A leucine on one helix of the target, a response regulator receiver domain-containing protein from Pseudomonadota, lay at the heart of the binding site, within a nonpolar patch bordered by charged side chains. A 66-residue helical minibinder was varied against this site, with each substitution made in the best design so far, called the parent. All structures were predicted by computer, and all outcomes were calculated from the modelled interfaces rather than measured.

Target sequence: MTVDDEKVDQMLYRRILERSGLVDKVLAFRRAADALAYLKQPDCEGVDVILLDVNMPQMNGFEFLETAVAELGDNFVNGVVIMLTTSLNPEDKARALRFNVVRDCLDKPLRSENLSAIAEMLAGSSAGDERG

Starting binder sequence: NGVLQEYAEIVADLLRDSPDFAPELARAIIRYRRKARRTGDPVYLRKARQFRDMFARGRRLYRASQ

Predicted starting complex, target first:
């Protein structure tokens, strides 16, 4: 799942994810509220990785995390959340990492080396057959 | 240069099969340049420049493949 209001970043992320061979499906949401609504559906198949933009209008990435944890607990994602930001600062990184589901907070643009690290982590935890 | 090459190839792919990509990228560059002027934060100029450089390199790869 990719949650980001910037259409260019969404197009770039989908293509880099597809070329990686690490994922079989990309669910893209330009609004955090729509991503949250998807996760709350009773027939939601579950999401292995969430790439979450910090700076979004209406509901930002931190508000999304707070709401998702409050309403669904930490199980709204099967694996991890990776937060992405245009301007990474230590306070935002520290705030992000306080969420149990958040593995990392990275500067944009997303790189293929970041995806390999995520895949290795998921394989090492309990999702060894993960095909995200 | 590895990052620029990776994204240049991705941009070339998007130019081939996503007609919305070039207009969206052009609009994004303009938005980041405006945000840089409003805020004075140089990170937004760097972002706009990264997108412009990806586009220039990706367009060259796309044209070479025609």

In the starting model, binder helix 1 ran across that leucine, L12, and target R15, I16 and R19. Helix 2 lay against target K7, V8 and M11, and helix 3 reached target D9 and the loop carrying T86 and S87.

## Mutant 1: F to W at position 21

F21, in binder helix 2, rested against target M11 and L12. When it was replaced by tryptophan, predicted binding became far worse. The mutant could not be placed on the target with confidence, so its contacts offered no explanation, although the larger ring may not have fitted. The parent was kept.

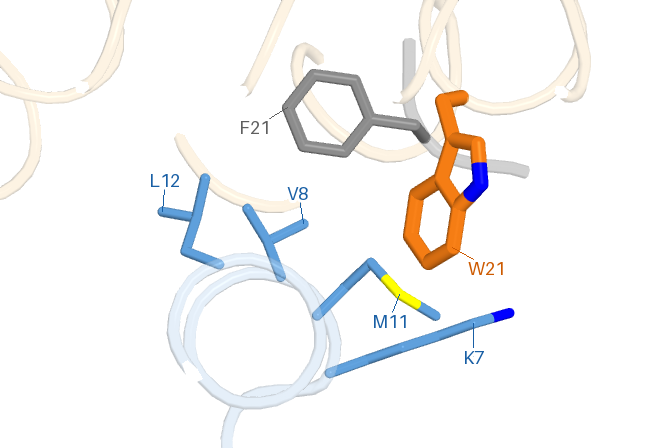
F to W at position 21, with the old side chain in gray, the new one in orange and target K7, V8, M11 and L12 in blue. In every panel, a dashed line is a polar contact in that particular model; the description keeps to bonds found in a majority of the models.

## Mutant 2: F to E at position 21

The same phenylalanine, against target M11 and L12, was changed to glutamate. The substitution was computed to be unfavorable and was dropped. E21 still touched M11 and formed a salt bridge with target R15, but lost L12, while binder I10 and L14 lost their contacts with L12 and M11, respectively. The new ion pair probably could not make up for poorer coverage of the nonpolar patch.

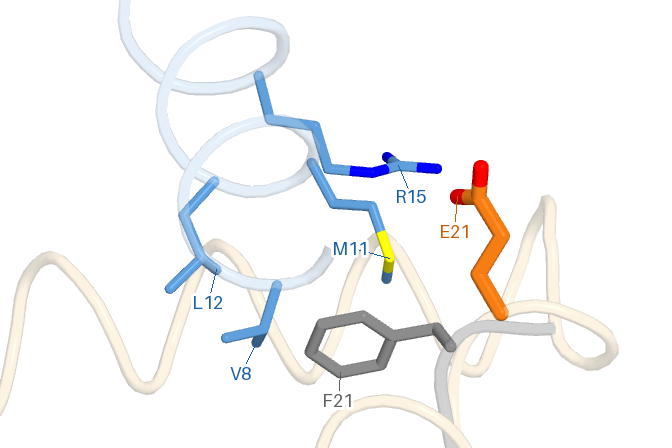
F to E at position 21, with target V8, M11, L12 and R15.

## Mutant 3: A to F at position 28

Phenylalanine replaced A28, whose methyl group met target V8 from binder helix 2. By prediction, this mutant may well bind less tightly than the parent, and alanine was retained. F28 touched target E6 as well as V8, but binder I10 came away from target L12. The bulky ring may have shifted how the helices sat.

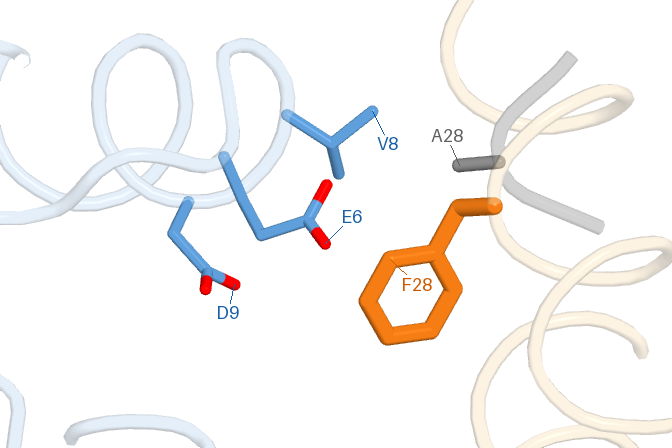
A to F at position 28, with target E6, V8 and D9.

## Mutant 4: F to K at position 21

Lysine replaced the binder F21 ring that covered target M11 and L12. In the model, this sequence bound far more loosely, and it was discarded. No reliable arrangement of the complex emerged. A positive charge near target R15 would plausibly be tolerated less well than glutamate, and together the substitutions here suggested a need for a nonpolar group of about phenylalanine's size.

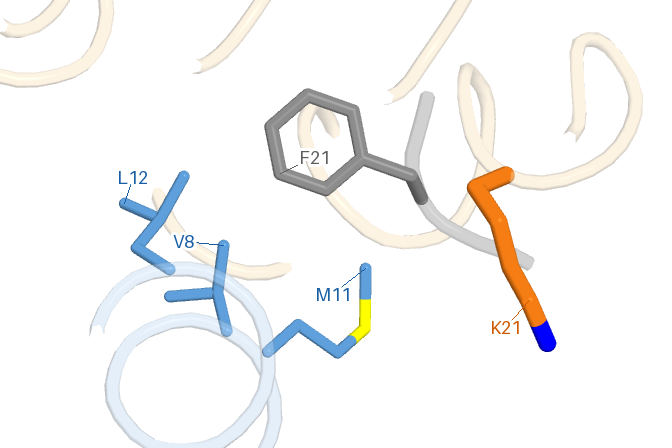
F to K at position 21, with target V8, M11 and L12.

## Mutant 5: L to T at position 25

L25, which leaned on target V8 from binder helix 2, was changed to threonine. The prediction flagged this mutant as probably indistinguishable from the parent, which was kept. T25 only grazed V8, and binder A28 lost its contact there, but binder Y32 gained a hydrogen bond to target E6. Losses and gains may have balanced.

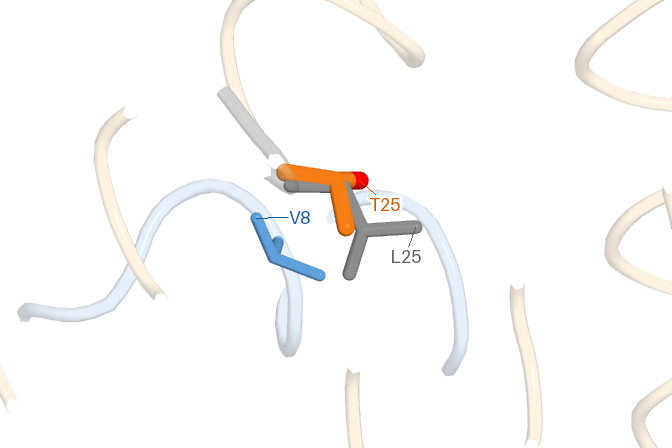
L to T at position 25, with target V8.

## Mutant 6: F to H at position 51

Histidine replaced F51, a residue of binder helix 3 in contact with target V8. The resulting binder was likely on par with the parent in modelled affinity and was not adopted. H51 formed a hydrogen bond to target D9, while binder F21 picked up V8, so the exchange of packing for a polar contact was apparently an even one.

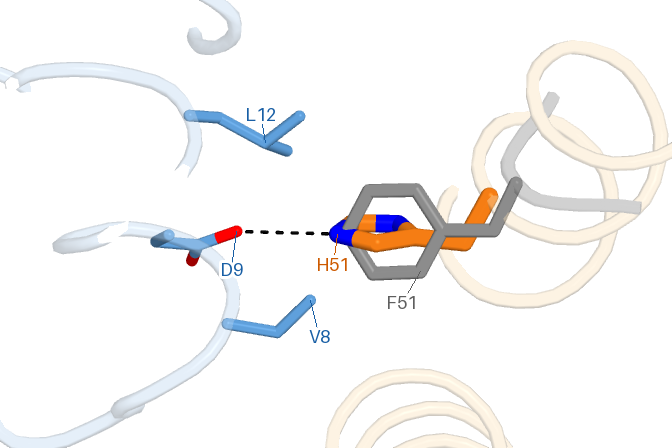
F to H at position 51, with target V8, D9 and L12.

## Mutant 7: S to D at position 18

S18, in a binder loop that just brushed target M11 and R15, became aspartate. With this substitution, predicted binding stayed where it was, and serine was retained. D18 barely reached M11 and made no salt bridge with R15, suggesting that a nearby opposite charge adds little unless the side chains can pair.

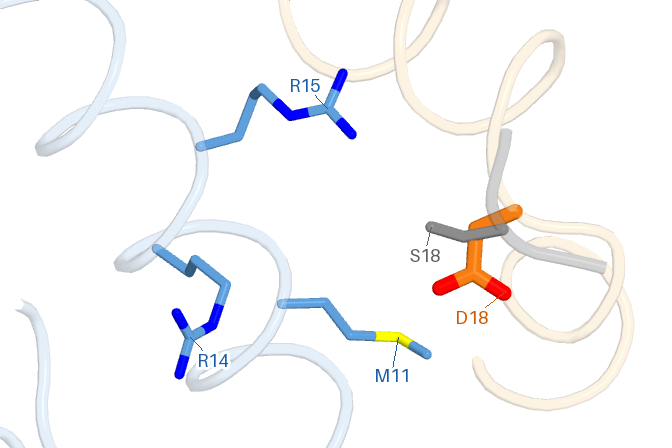
S to D at position 18, with target M11, R14 and R15.

## Mutant 8: K to R at position 47

K47, in binder helix 3, formed a salt bridge with target D9. Its replacement by arginine was computed to be favorable, and this mutant became the parent. R47 kept the bridge and also lay against target T86 and K108. The broad guanidinium group probably supplied enough packing to outweigh both the nearby positive charge of K108 and the contacts lost by binder I10, A28 and Y44.

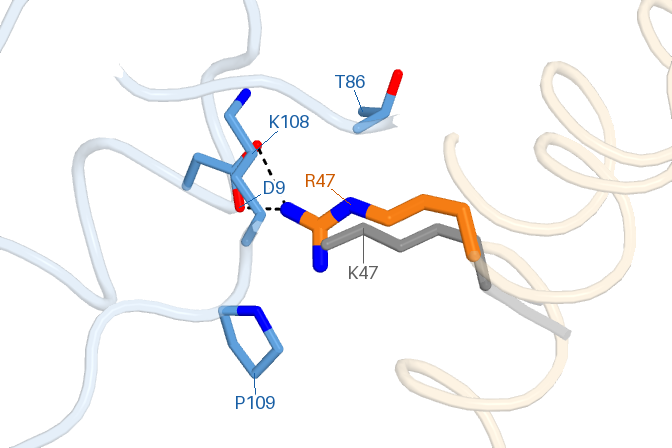
K to R at position 47, with target D9, T86, K108 and P109.

## Mutant 9: Y to M at position 7

Y7, in binder helix 1, nestled among target L12, I16, P109 and L110 and hydrogen-bonded to the L110 backbone. The methionine mutant may well bind as tightly as the parent, according to the calculation, and was not carried forward. M7 kept only L12 and P109, but binder L14 gained target L12 and binder E6 gained target R111. A flexible side chain and these adjustments may have compensated for the missing hydrogen bond.

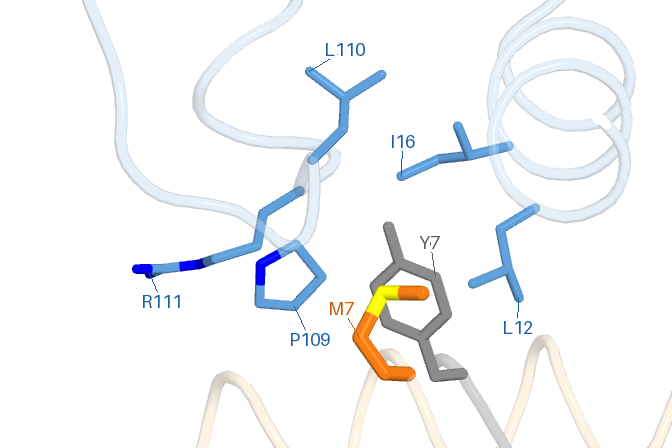
Y to M at position 7, with target L12, I16, P109, L110 and R111.

## Mutant 10: Y to W at position 7

The same tyrosine, with its nonpolar contacts and its bond to the target L110 backbone, was changed to tryptophan. This sequence was predicted to bind more loosely and was set aside. W7 reproduced all of the tyrosine's contacts, including the hydrogen bond, while binder E6 lost touch with target I16. The contacts did not clearly explain the result.

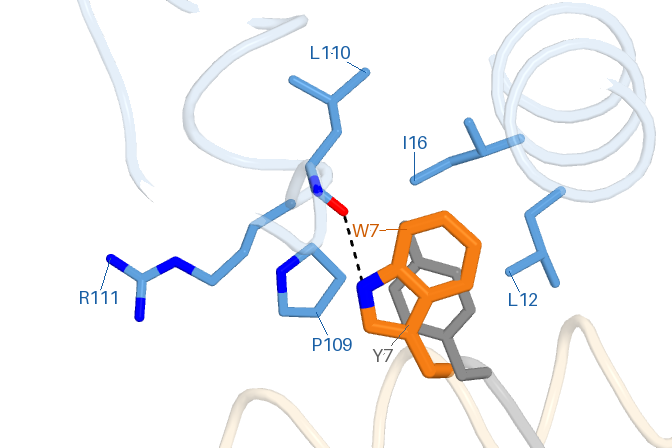
Y to W at position 7, with target L12, I16, P109, L110 and R111.

## Mutant 11: V to A at position 43

Alanine replaced V43, which sat in binder helix 3 against target loop residues T86 and S87. The mutant was flagged in the prediction as probably tighter than the parent and took its place, carrying R47 with it. A43 kept both loop contacts. Binder A28 regained target V8, binder Y32 met target E6 and hydrogen-bonded to D9, and the charge of binder R47 no longer lay close to that of target K108. The smaller side chain may have let the binder settle more comfortably against the loop.

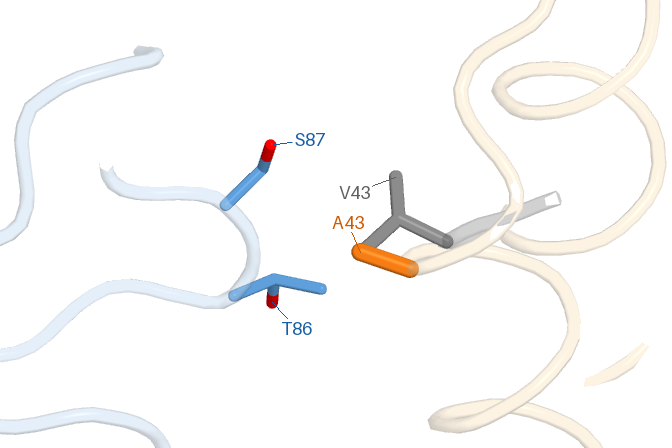
V to A at position 43, with target T86 and S87.

## Mutant 12: D to S at position 13

D13, in binder helix 1, formed a salt bridge with target R19. With serine there, the binder was modelled as likely on par with the parent, which was retained. S13 hydrogen-bonded to target R15 instead, so one polar interaction seemingly stood in for another.

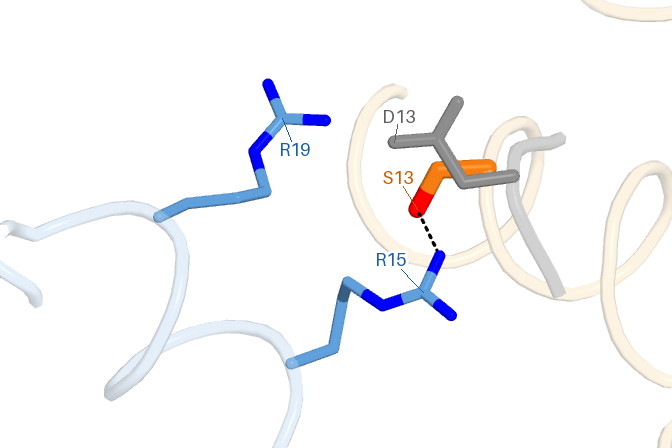
D to S at position 13, with target R15 and R19.

## Mutant 13: Y to F at position 7

Phenylalanine removed the hydroxyl of binder Y7, which touched target L12, I16, P109 and L110 and bonded to the L110 backbone. Here predicted binding got worse, and tyrosine stayed. F7 kept only L12 and P109, and binder F21 and F51 both lost L12. The hydrogen bond alone could not account for this, since methionine had lacked it without penalty and tryptophan had kept it yet fared worse. Overall fit probably mattered, with a rigid ring less able to adjust than methionine.

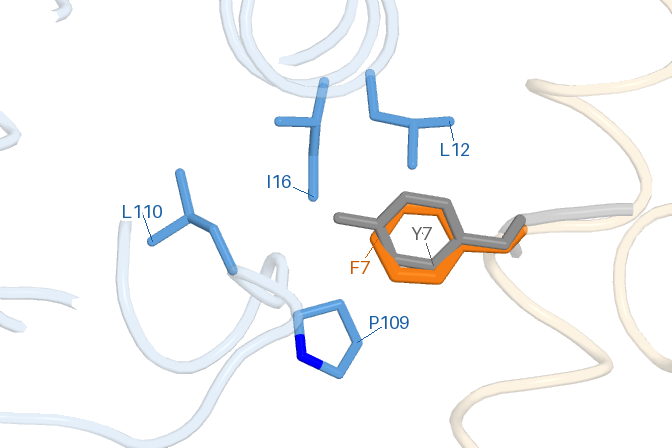
Y to F at position 7, with target L12, I16, P109 and L110.

## Mutant 14: M to W at position 54

M54, in binder helix 3, made only glancing contact with target L12. Tryptophan was computed to be favorable, and it joined A43 and R47 in the new parent. W54 lay against both L12 and target P109, and binder L14, D17 and Q50 gained packing with target M11, R15 and P109, respectively. The large indole probably filled nonpolar space that methionine had left open.

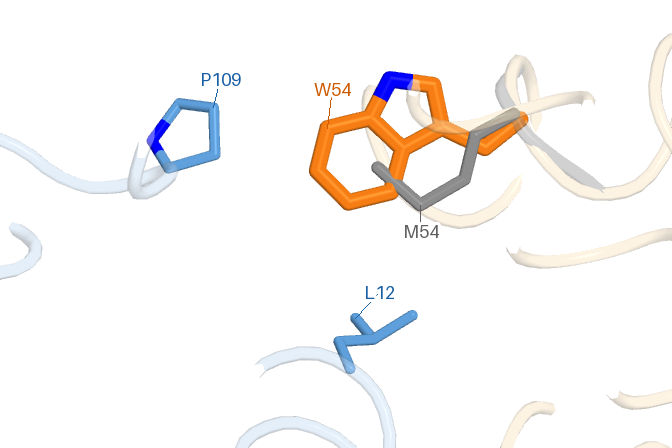
M to W at position 54, with target L12 and P109.

## Mutant 15: E to L at position 6

Leucine replaced binder E6, a helix 1 residue hydrogen-bonded to target S112. On its own, this substitution may well leave predicted affinity at the parent's level, and it was not kept. L6 scarcely reached S112, while binder I10 regained target L12. The hydrogen bond was perhaps worth little, as is common where water competes for polar groups.

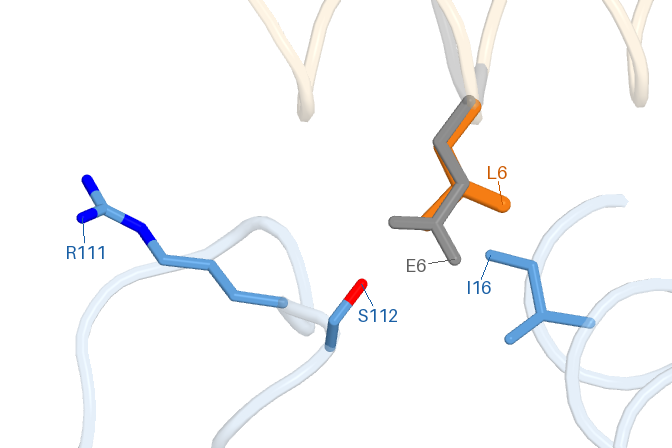
E to L at position 6, with target I16, R111 and S112.

## Mutant 16: E to D at position 24

E24, in binder helix 2, lay along target K7 and formed a salt bridge with it. The sequence containing aspartate bound with unchanged tightness in the model, so the parent stood. D24 preserved both interactions, suggesting that the flexible lysine could accommodate an acid of either length.

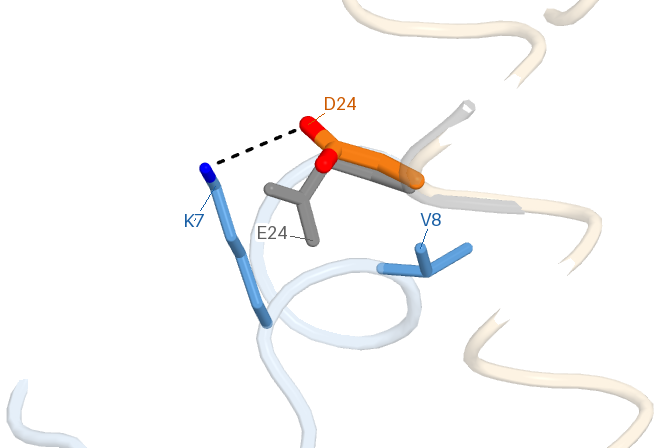
E to D at position 24, with target K7 and V8.

## Mutant 17: R to K at position 47

Binder R47, paired with target D9 and resting on T86 and K108, was returned to lysine. The calculation marked this mutant as probably looser than the parent, and arginine was retained. K47 kept the salt bridge and T86, but lost the packing against K108 while lying near its positive charge. This supported the inference that arginine contributed shape as well as charge.

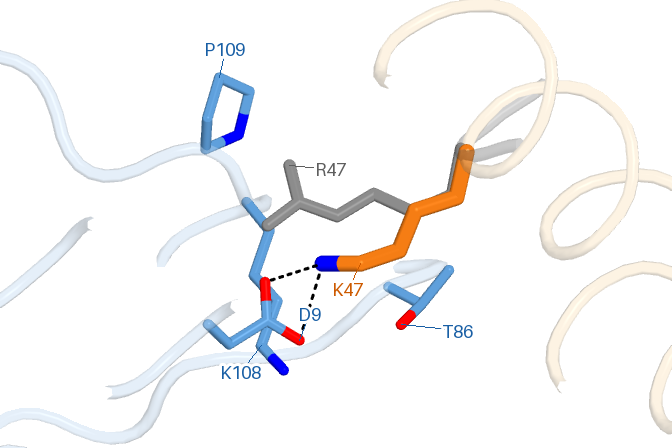
R to K at position 47, with target D9, T86, K108 and P109.

## Mutant 18: R to L at position 47

Leucine replaced the same arginine, which linked the binder to target D9, T86 and K108. The result was predicted to be a likely poorer binder than the parent and was dropped. L47 touched target T86, K108 and P109 but could not pair with D9, and binder A43 lost target S87. Packing without the charge thus appeared insufficient, as had charge with less packing.

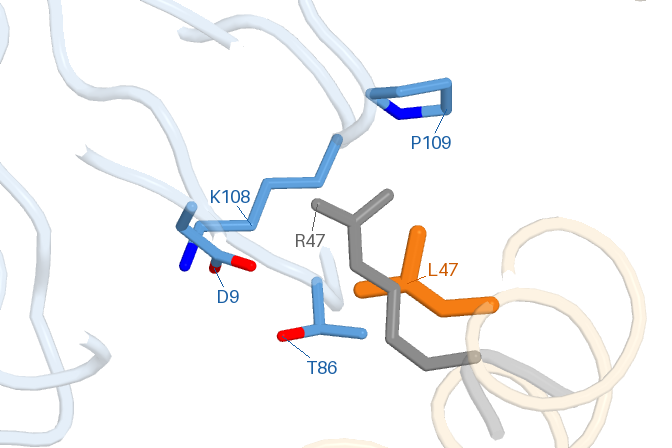
R to L at position 47, with target D9, T86, K108 and P109.

## The final design and the target's preferences

The best design was mutant 14, which combined V to A at position 43, K to R at position 47 and M to W at position 54, all in helix 3. Its predicted binding was far better than that of the starting design, and its interface was modelled with confidence.

Final binder sequence: NGVLQEYAEIVADLLRDSPDFAPELARAIIRYRRKARRTGDPAYLRRARQFRDWFARGRRLYRASQ

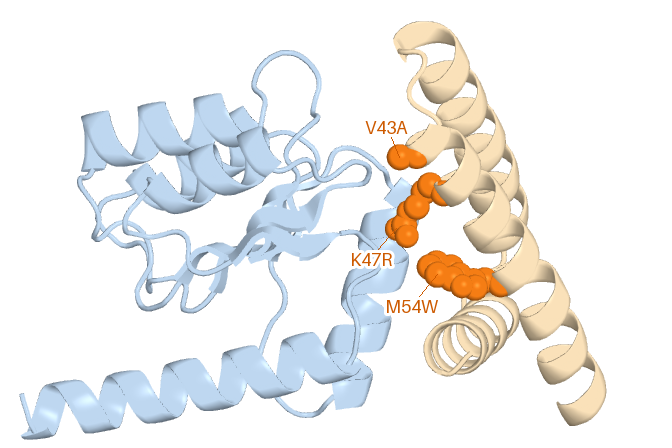
The whole final complex, with the target in pale blue, the binder in pale orange and the side chains that differ from the start as orange spheres.

The predictions favored a binder that covered target V8, M11, L12 and P109 with well-fitted, largely nonpolar side chains: phenylalanine at position 21, tryptophan at 54 and tyrosine at 7, where methionine was also tolerated. Beside this patch, they favored arginine at 47, which both paired with target D9 and lay against T86 and K108, and the small side chain of alanine at 28 and 43. Salt bridges to target E6, K7, R15 and R19 bordered the final interface, and the substitutions tried at binder positions 6, 13, 18, 24, 25 and 51 made little computed difference.

The changes to avoid, by prediction, were above all lysine or tryptophan at position 21, and also glutamate there, phenylalanine at 28, phenylalanine or tryptophan at 7, and lysine or leucine at 47. Added bulk was favored at 54, where the old side chain had barely reached the target, but not at 7, 21 or 28, where contact was already established.